# An antibody Fv against a Sphingobacteriaceae phage protein

The starting design is an antibody Fv set against a largely helical patch of a phage protein from Sphingobacteriaceae.

Target: MQSISTFFKEEDDFFCCKVERETKEKRNHEIAKSLILELDLSDEQTARIAKVDVDFVKKIRAEMGNK

Starting design: VH: EVQLVESGGDLVKPGGSLKLSCAASGFTFSGGGMSWVRQTPDKRLEWVATIRSRDGNTYYPDSVKGRFTISRDNAKNTLYLQMSSLKSEDSAMYYCARNSGDLGTVLDYWGQGTLVTVSA VL: DIVMTQSPSSLTVTAGEKVTMSCTSSQSLLYKPVNINFLTWYQQKPGQPPKVLIYWASNRDSGVPDRFTGSGSGTDFTLTISSVQAEDLAVYYCQNSGSGTHTFGGGTKLELK

Folding the sequences together gives this model.
Amino acid sequence: MQSISTFFKEEDDFFCCKVERETKEKRNHEIAKSLILELDLSDEQTARIAKVDVDFVKKIRAEMGNK
Amino acid sequence: EVQLVESGGDLVKPGGSLKLSCAASGFTFSGGGMSWVRQTPDKRLEWVATIRSRDGNTYYPDSVKGRFTISRDNAKNTLYLQMSSLKSEDSAMYYCARNSGDLGTVLDYWGQGTLVTVSA
Amino acid sequence: DIVMTQSPSSLTVTAGEKVTMSCTSSQSLLYKPVNINFLTWYQQKPGQPPKVLIYWASNRDSGVPDRFTGSGSGTDFTLTISSVQAEDLAVYYCQNSGSGTHTFGGGTKLELK
Repeated sequence: MQSISTFFKEEDDFFCCKVERETKEKRNHEIAKSLILELDLSDEQTARIAKVDVDFVKKIRAEMGNK
Repeated sequence: EVQLVESGGDLVKPGGSLKLSCAASGFTFSGGGMSWVRQTPDKRLEWVATIRSRDGNTYYPDSVKGRFTISRDNAKNTLYLQMSSLKSEDSAMYYCARNSGDLGTVLDYWGQGTLVTVSA
Repeated sequence: DIVMTQSPSSLTVTAGEKVTMSCTSSQSLLYKPVNINFLTWYQQKPGQPPKVLIYWASNRDSGVPDRFTGSGSGTDFTLTISSVQAEDLAVYYCQNSGSGTHTFGGGTKLELK
């Protein structure tokens, strides 16, 4: 087992990177929603510009159509 | 090869109605938005309607809102423009155009147009 | 509705000269989250429907010669032709290709000699 100090540093680094990635993902998801609503871009171009999975874009559009 | 062919242009009296059609081929019609643009004799271009492909929302300028209705039949690959309460200022060449979808409402293919004349 | 204003309404120049025409929008066409200006320039030659020339204010469409340059941001845009050729005889239109009304400008007619 790694030392306690090493273990905490590795987990702190992992947690920091996870929070950073999740924050970027949330921002990218909001951009995707805005591109769909305001500009009616294709699923592929929306995903490319917003840096999200195209399946996420398709899900957003389906949810908007149900309103 | 993308093709857009308009039809239905005619001579009509003020207050009359007319329905334009646009037959589309060479691309996935249901995958993108479509627009109508008219060109008056003085060569001005005027956007008159857009229909989105996925949510079906329609958009119009104030000059035709309430008088014109854009619609599409994806099974027939056909775009329509229903015009009512026609005025002399509606006289123009009416173009069917495809929205790029990749670039915004960029009209990347246009038909040859169909002529509408509104005259007493 | 968004108003698009083009100037001048016409230009007469000699082949090889540089021309500049402007387009202004009553509202910003800049989509700030990704810094894209949704402004399109079209070229319409006599007897033809319009064709895309420049998209997103500054990107040349496929096959458009390097002499065509789009620039500007927000509400003020410019199309420049660095050395006018005979085949450039056309009317040039700008259009809001983003959110809001997809209004065209009044056009700039380019004539030679």

H: and L: mark heavy- and light-chain residues, numbered sequentially along each chain; unprefixed residues are the target's. CDR-H2 and CDR-H3 meet the target's D40–S42 loop, while the light chain covers the helical residues I31, L35, L39 and I49. All structures and outcomes here are computed, and none has been tested experimentally.

Each mutant is compared with the parent sequence, the best design so far.

## CDR-H3 and its neighbours

H:N99 has no steady target contact. What does H:N99G do?

Prediction: Binding diminishes, and the model cannot place the Fv reliably. Asparagine may support the loop's shape, which glycine would loosen.

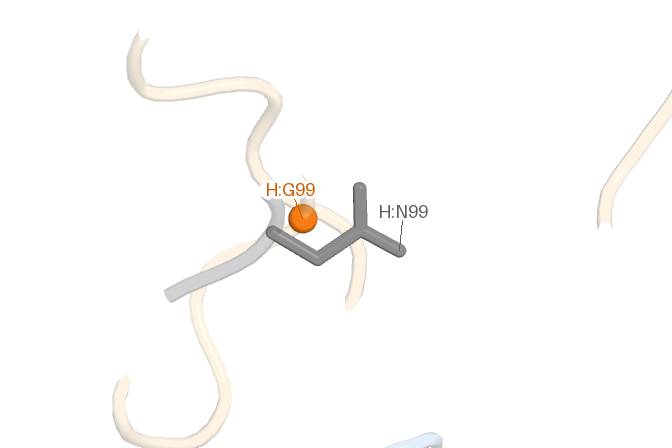
H:N99G, with no target residue near enough to draw; close-ups show old side chains gray, new ones orange and target residues blue. The close-ups each come from a single predicted structure, whose polar contacts are dashed; only those that persist from model to model count as bonds in the text.

H:G104 grazes L39 and L41. How does H:G104L fare?

Prediction: It is expected to diminish binding. No dependable pose emerges, perhaps because leucine lacks room among the parent's side chains.

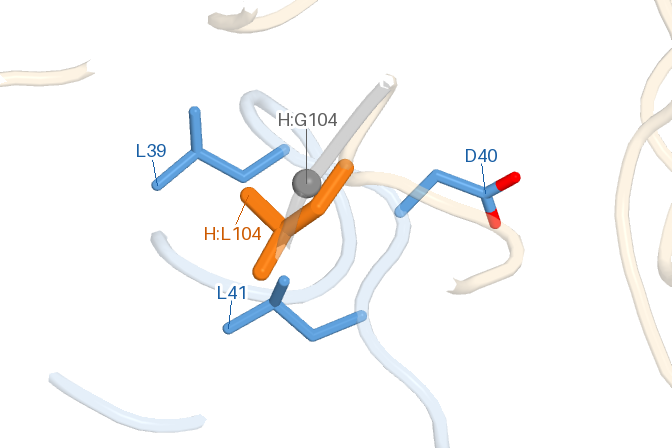
H:G104L overlaid on the parent's pose, beside L39, D40 and L41.

H:R52 forms a salt bridge with D40 and hydrogen-bonds to the L37 backbone, while H:G101 pairs backbones with S42. What about H:R52N/H:G101M/H:G104F?

Prediction: Computed binding falls, and the pose becomes uncertain. Lost arginine contacts or added CDR-H3 bulk could be responsible.

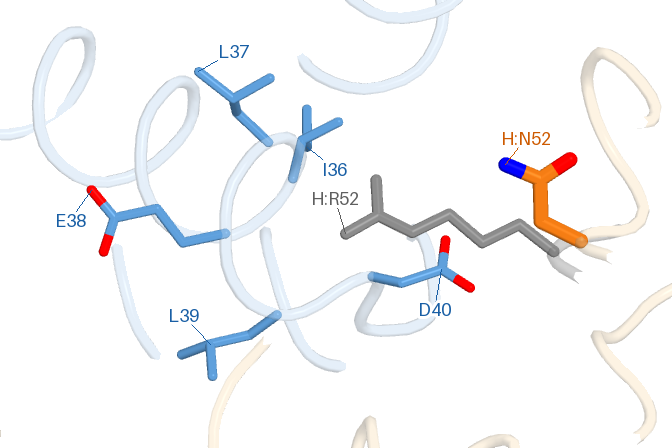
H:R52N overlaid on the parent's pose, beside I36 through D40.

## CDR-L1 and CDR-L3 along the helix

L:Y31 hydrogen-bonds to S34 and rests on L35, L:S99 meets E38, and H:L103 and L:G98 brush L41 and L39, respectively. What follows from H:L103N/L:Y31S/L:G98E/L:S99D?

Prediction: The set is predicted to diminish binding, leaving no trustworthy pose. New carboxylates near E38 may be repelled, though no substitution is isolated.

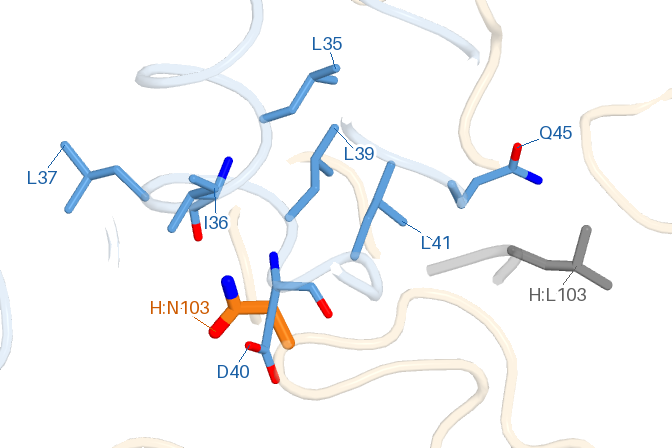
H:L103N overlaid on the parent's pose, near L39, L41 and Q45.

L:P33 lies against I31. What does L:P33D change?

Prediction: It is predicted to boost binding, and this mutant becomes the parent sequence. Aspartate still touches I31, so the contacts do not explain the gain.

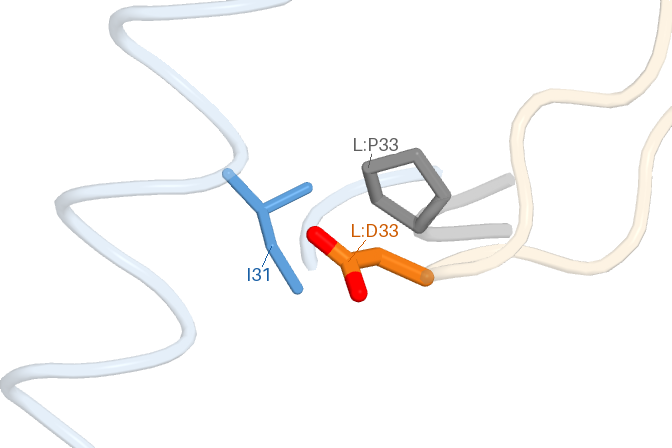
L:P33D beside I31.

L:Y31 now touches L35 and L39 and hydrogen-bonds to E38. H:G101 pairs with S42, and L:G100 has no steady partner. How does H:G101R/L:Y31R/L:G100Y compare?

Prediction: Modelled binding gets a boost, and all three are carried forward. L:R31 hydrogen-bonds to S34 and forms a salt bridge with E38. L:Y100 covers E38 and L39, bonding to the latter's backbone. H:R101 keeps the backbone pairing while resting against S42, and H:S53 gains a hydrogen bond to D40. Charge pairing and added surface plausibly share the credit.

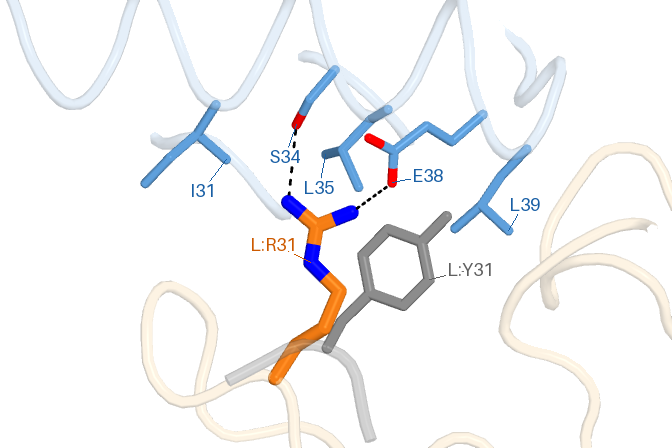
L:Y31R among S34, L35, E38 and L39.

L:R31 and L:Y100 hold E38, L:F38 leans on L39, and L:S99 skims both target residues. What about L:R31N/L:F38Y/L:S99E/L:Y100K?

Prediction: Expected binding diminishes sharply, with no convincing pose. Removing E38's positive partner while adding a glutamate nearby is a plausible cause.

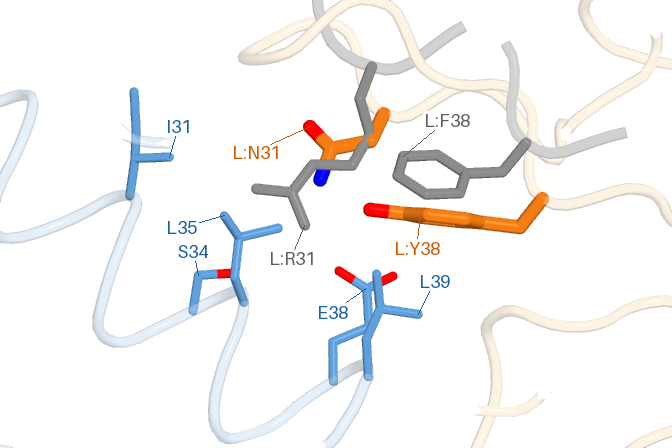
L:R31N/L:F38Y near S34, L35, E38 and L39.

## Around the D40–S42 loop

H:R54 bonds to the backbone of R61 despite their like charges, and H:T105 skims E38 and L39. H:R101 sits at S42, and L:Y100 at E38 and L39. What does H:R54D/H:R101K/H:T105N/L:Y100H do?

Prediction: Computed binding is about unchanged, so the parent stays. H:D54 forms a salt bridge with R61 but approaches D40, possibly trading one repulsion for another. H:K101 keeps the S42 contacts, while H:N105 and L:H100 bond to the E38 and L37 backbones, respectively.

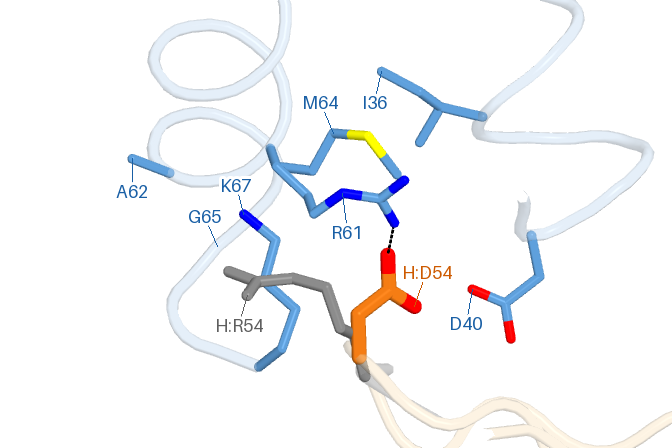
H:R54D near D40 and R61.

H:R52 pairs with D40 and bonds to the I36 and L37 backbones. H:R101 meets S42, L:V34 touches I49, and L:S99 skims E38 and L39. How does H:R52K/H:R101Y/L:V34Y/L:S99F fare?

Prediction: It is predicted to diminish binding greatly. The Fv cannot be placed with confidence; the new rings may crowd the interface.

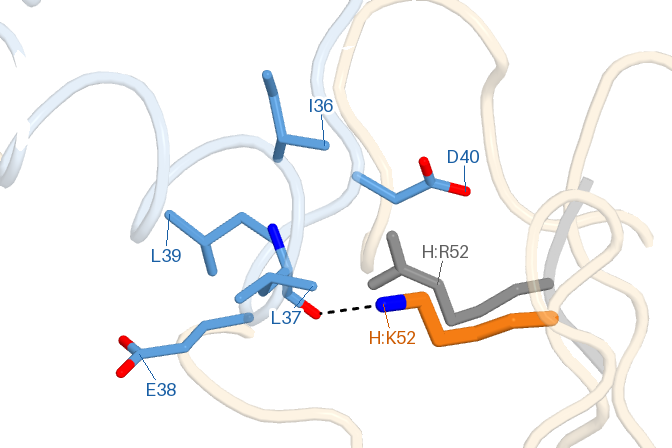
H:R52K beside I36 through D40.

H:R52 holds D40, L:R31 holds S34 and E38, H:L103 brushes L41, and H:Y59 has no steady contact. What follows from H:R52K/H:Y59W/H:L103I/L:R31H?

Prediction: Modelled binding diminishes. H:K52 merely touches D40, L:H31 only grazes the helix, and H:S53 loses a bond to D40. H:W59 and H:I103 add no contacts. Losing the salt bridges without compensation probably explains the drop.

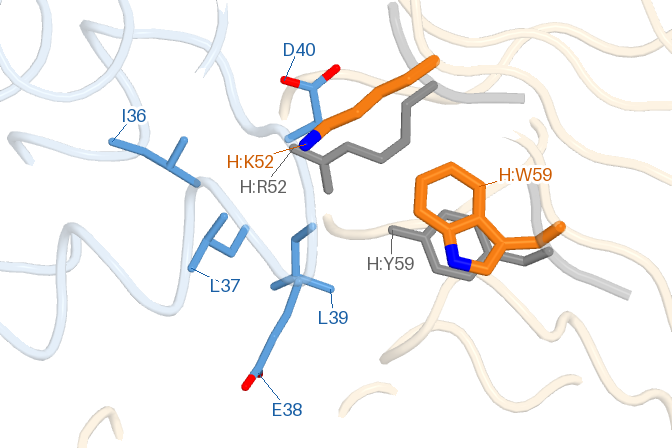
H:R52K/H:Y59W near L37, E38 and D40.

H:S53 hydrogen-bonds to D40, H:R101 meets S42, L:D33 touches I31, and L:G98 brushes L39. What about H:S53T/H:R101F/L:D33Y/L:G98S?

Prediction: Binding is expected to diminish steeply, and no reliable pose remains. Every substitution adds bulk or rigidity, which may spoil the fit.

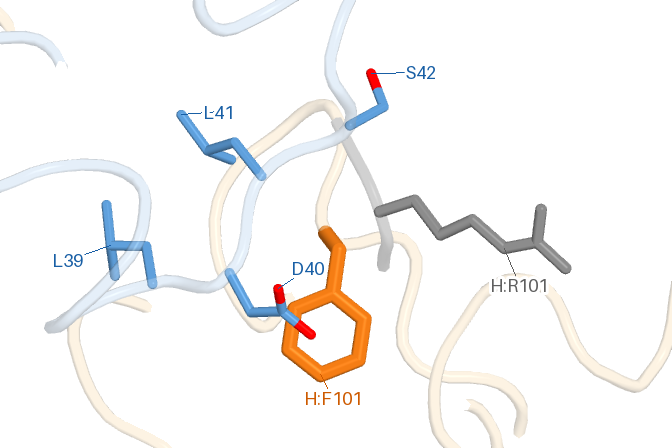
H:R101F beside L39 through S42.

## The flanks at I49 and R61

L:D33 touches I31, L:V34 touches I49, and L:Y100 bonds to the L39 backbone. What does L:D33H/L:V34A/L:Y100F do?

Prediction: The mutant is predicted to diminish binding. L:H33 keeps I31, but L:A34 scarcely reaches I49, which L:W56 also loses. L:F100 lies against E38, L39 and D40 without the hydrogen bond. These losses seem to outweigh new contacts from H:R54 and H:D55 to K67.

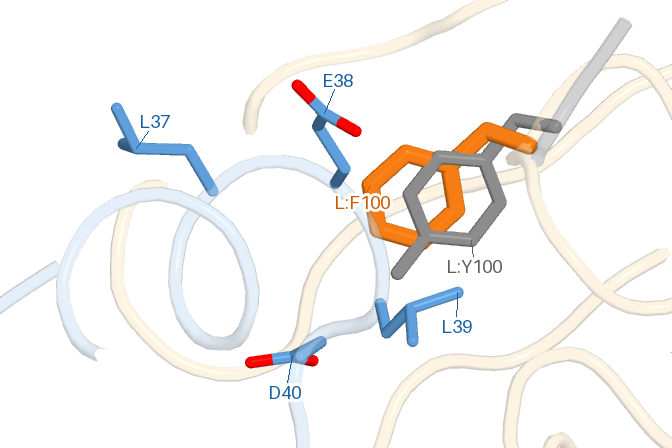
L:Y100F beside L37 through D40.

H:R52 pairs with D40 and H:R54 sits against R61, while H:G32 and H:D55 lack steady contacts. How does H:G32N/H:R52F/H:R54S/H:D55F compare?

Prediction: A boost in computed binding makes this the parent sequence. H:F55 settles against I36, L37, R61, M64 and G65, and H:F52 lies over E38, L39 and D40. H:S54 hydrogen-bonds to both D40 and R61. H:N32 makes no steady contact, and L:Y100 loses its packing. Burying nonpolar surface and relieving repulsion likely offset the lost salt bridge, though individual contributions are unknown.

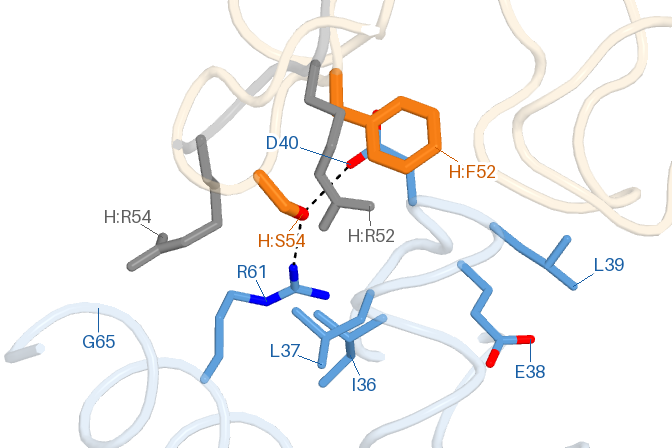
H:R52F/H:R54S near L37, D40 and R61.

H:F55 covers the patch around L37 and M64, H:G104 grazes L39 and L41, and L:V34 and L:I36 touch I49. What about H:F55W/H:G104L/L:V34I/L:I36L?

Prediction: Modelled binding diminishes drastically, and the placement is uncertain. These nonpolar substitutions may overfill their sites; H:G104L was also unfavourable alone.

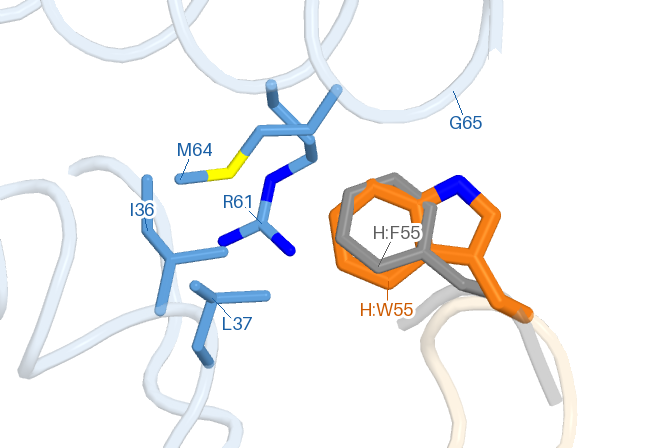
H:F55W beside I36, L37, R61, M64 and G65.

## The light-chain rim

L:T101 has no steady target contact. What does L:T101R change?

Prediction: Expected binding holds about level, and the parent stays. Arginine finds no partner either, which probably explains the indifference.

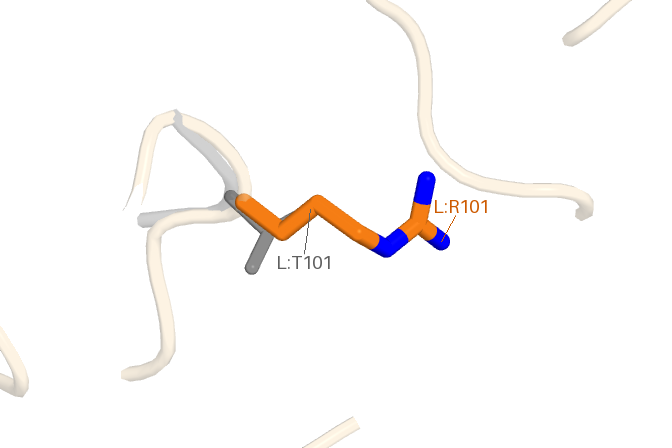
L:T101R, with no target residue near enough to draw.

L:I36 rests against I49. How does L:I36W fare?

Prediction: It is predicted to diminish binding. Tryptophan loses the contact, suggesting that its broad ring cannot fit where isoleucine does.

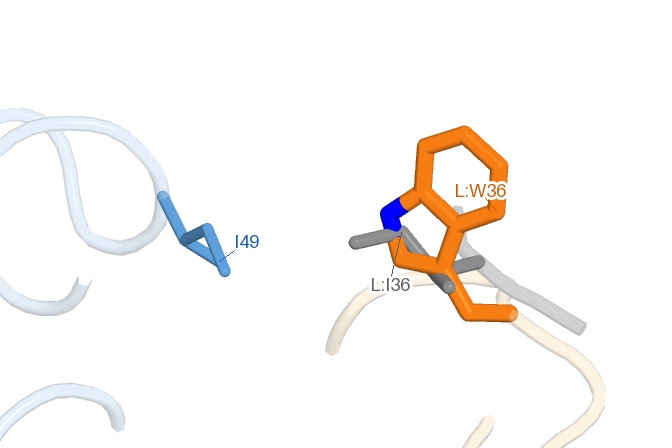
L:I36W near I49.

H:S53 bonds to D40, L:F38 leans on L39, H:G104 grazes L39 and L41, and L:Y100 now just brushes E38. What follows from H:S53L/H:G104L/L:F38G/L:Y100T?

Prediction: Computed binding diminishes. H:L53 retains only its backbone bond to D40, L:G38 loses L39, and L:I36 leaves I49. H:L104 now touches L39, perhaps using space the ring vacated; L:R31 reaches L39 too, and L:T100 bonds to the E38 backbone. The gains apparently fall short of the losses.

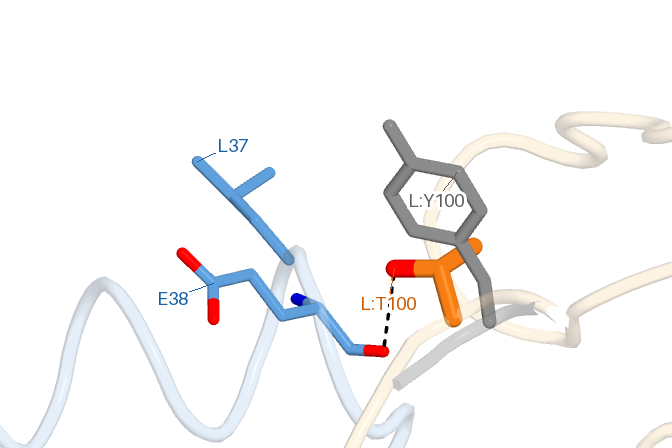
L:Y100T beside L37 and E38.

## What the target asks of a binder

The best design carries H:G32N/H:R52F/H:R54S/H:D55F/H:G101R and L:Y31R/L:P33D/L:G100Y. It is predicted to bind far better than the start, with moderate confidence in the interface.

Final design: VH: EVQLVESGGDLVKPGGSLKLSCAASGFTFSGNGMSWVRQTPDKRLEWVATIFSSFGNTYYPDSVKGRFTISRDNAKNTLYLQMSSLKSEDSAMYYCARNSRDLGTVLDYWGQGTLVTVSA VL: DIVMTQSPSSLTVTAGEKVTMSCTSSQSLLRKDVNINFLTWYQQKPGQPPKVLIYWASNRDSGVPDRFTGSGSGTDFTLTISSVQAEDLAVYYCQNSGSYTHTFGGGTKLELK

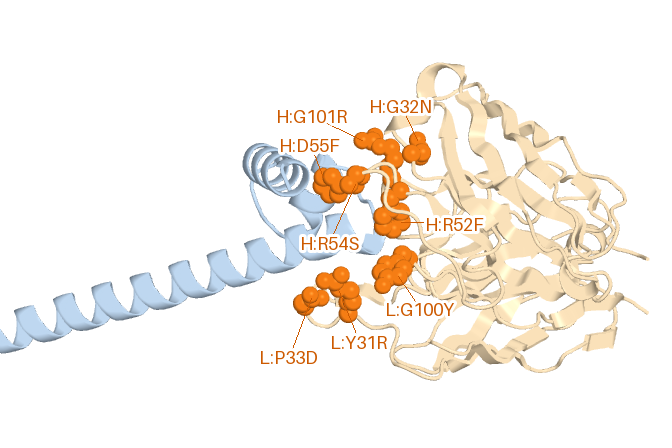
The final complex, with the target pale blue, the binder pale orange and substituted side chains as orange spheres.

The predictions favor a CDR-H2 with phenylalanines at H:52 and H:55, covering E38–D40 and the L37/M64 patch, and serines at H:53 and H:54, hydrogen-bonding to D40 and, from H:54, to R61. In CDR-H3, they favor backbone pairing with S42 at H:101, where arginine or lysine fits, and H:D102 bonding to S42 and Q45.

On the light chain, they favor arginine at L:31 for S34 and E38, aspartate over proline at L:33, L:F38 against L39, and L:V34, L:I36 and L:W56 around I49. Much of this rests on grouped substitutions or retained contacts.

The clearest things to avoid are glycine at H:99, leucine at H:104 and tryptophan at L:36. More tentatively, the predictions disfavor acids near E38 and aromatic rings at H:101.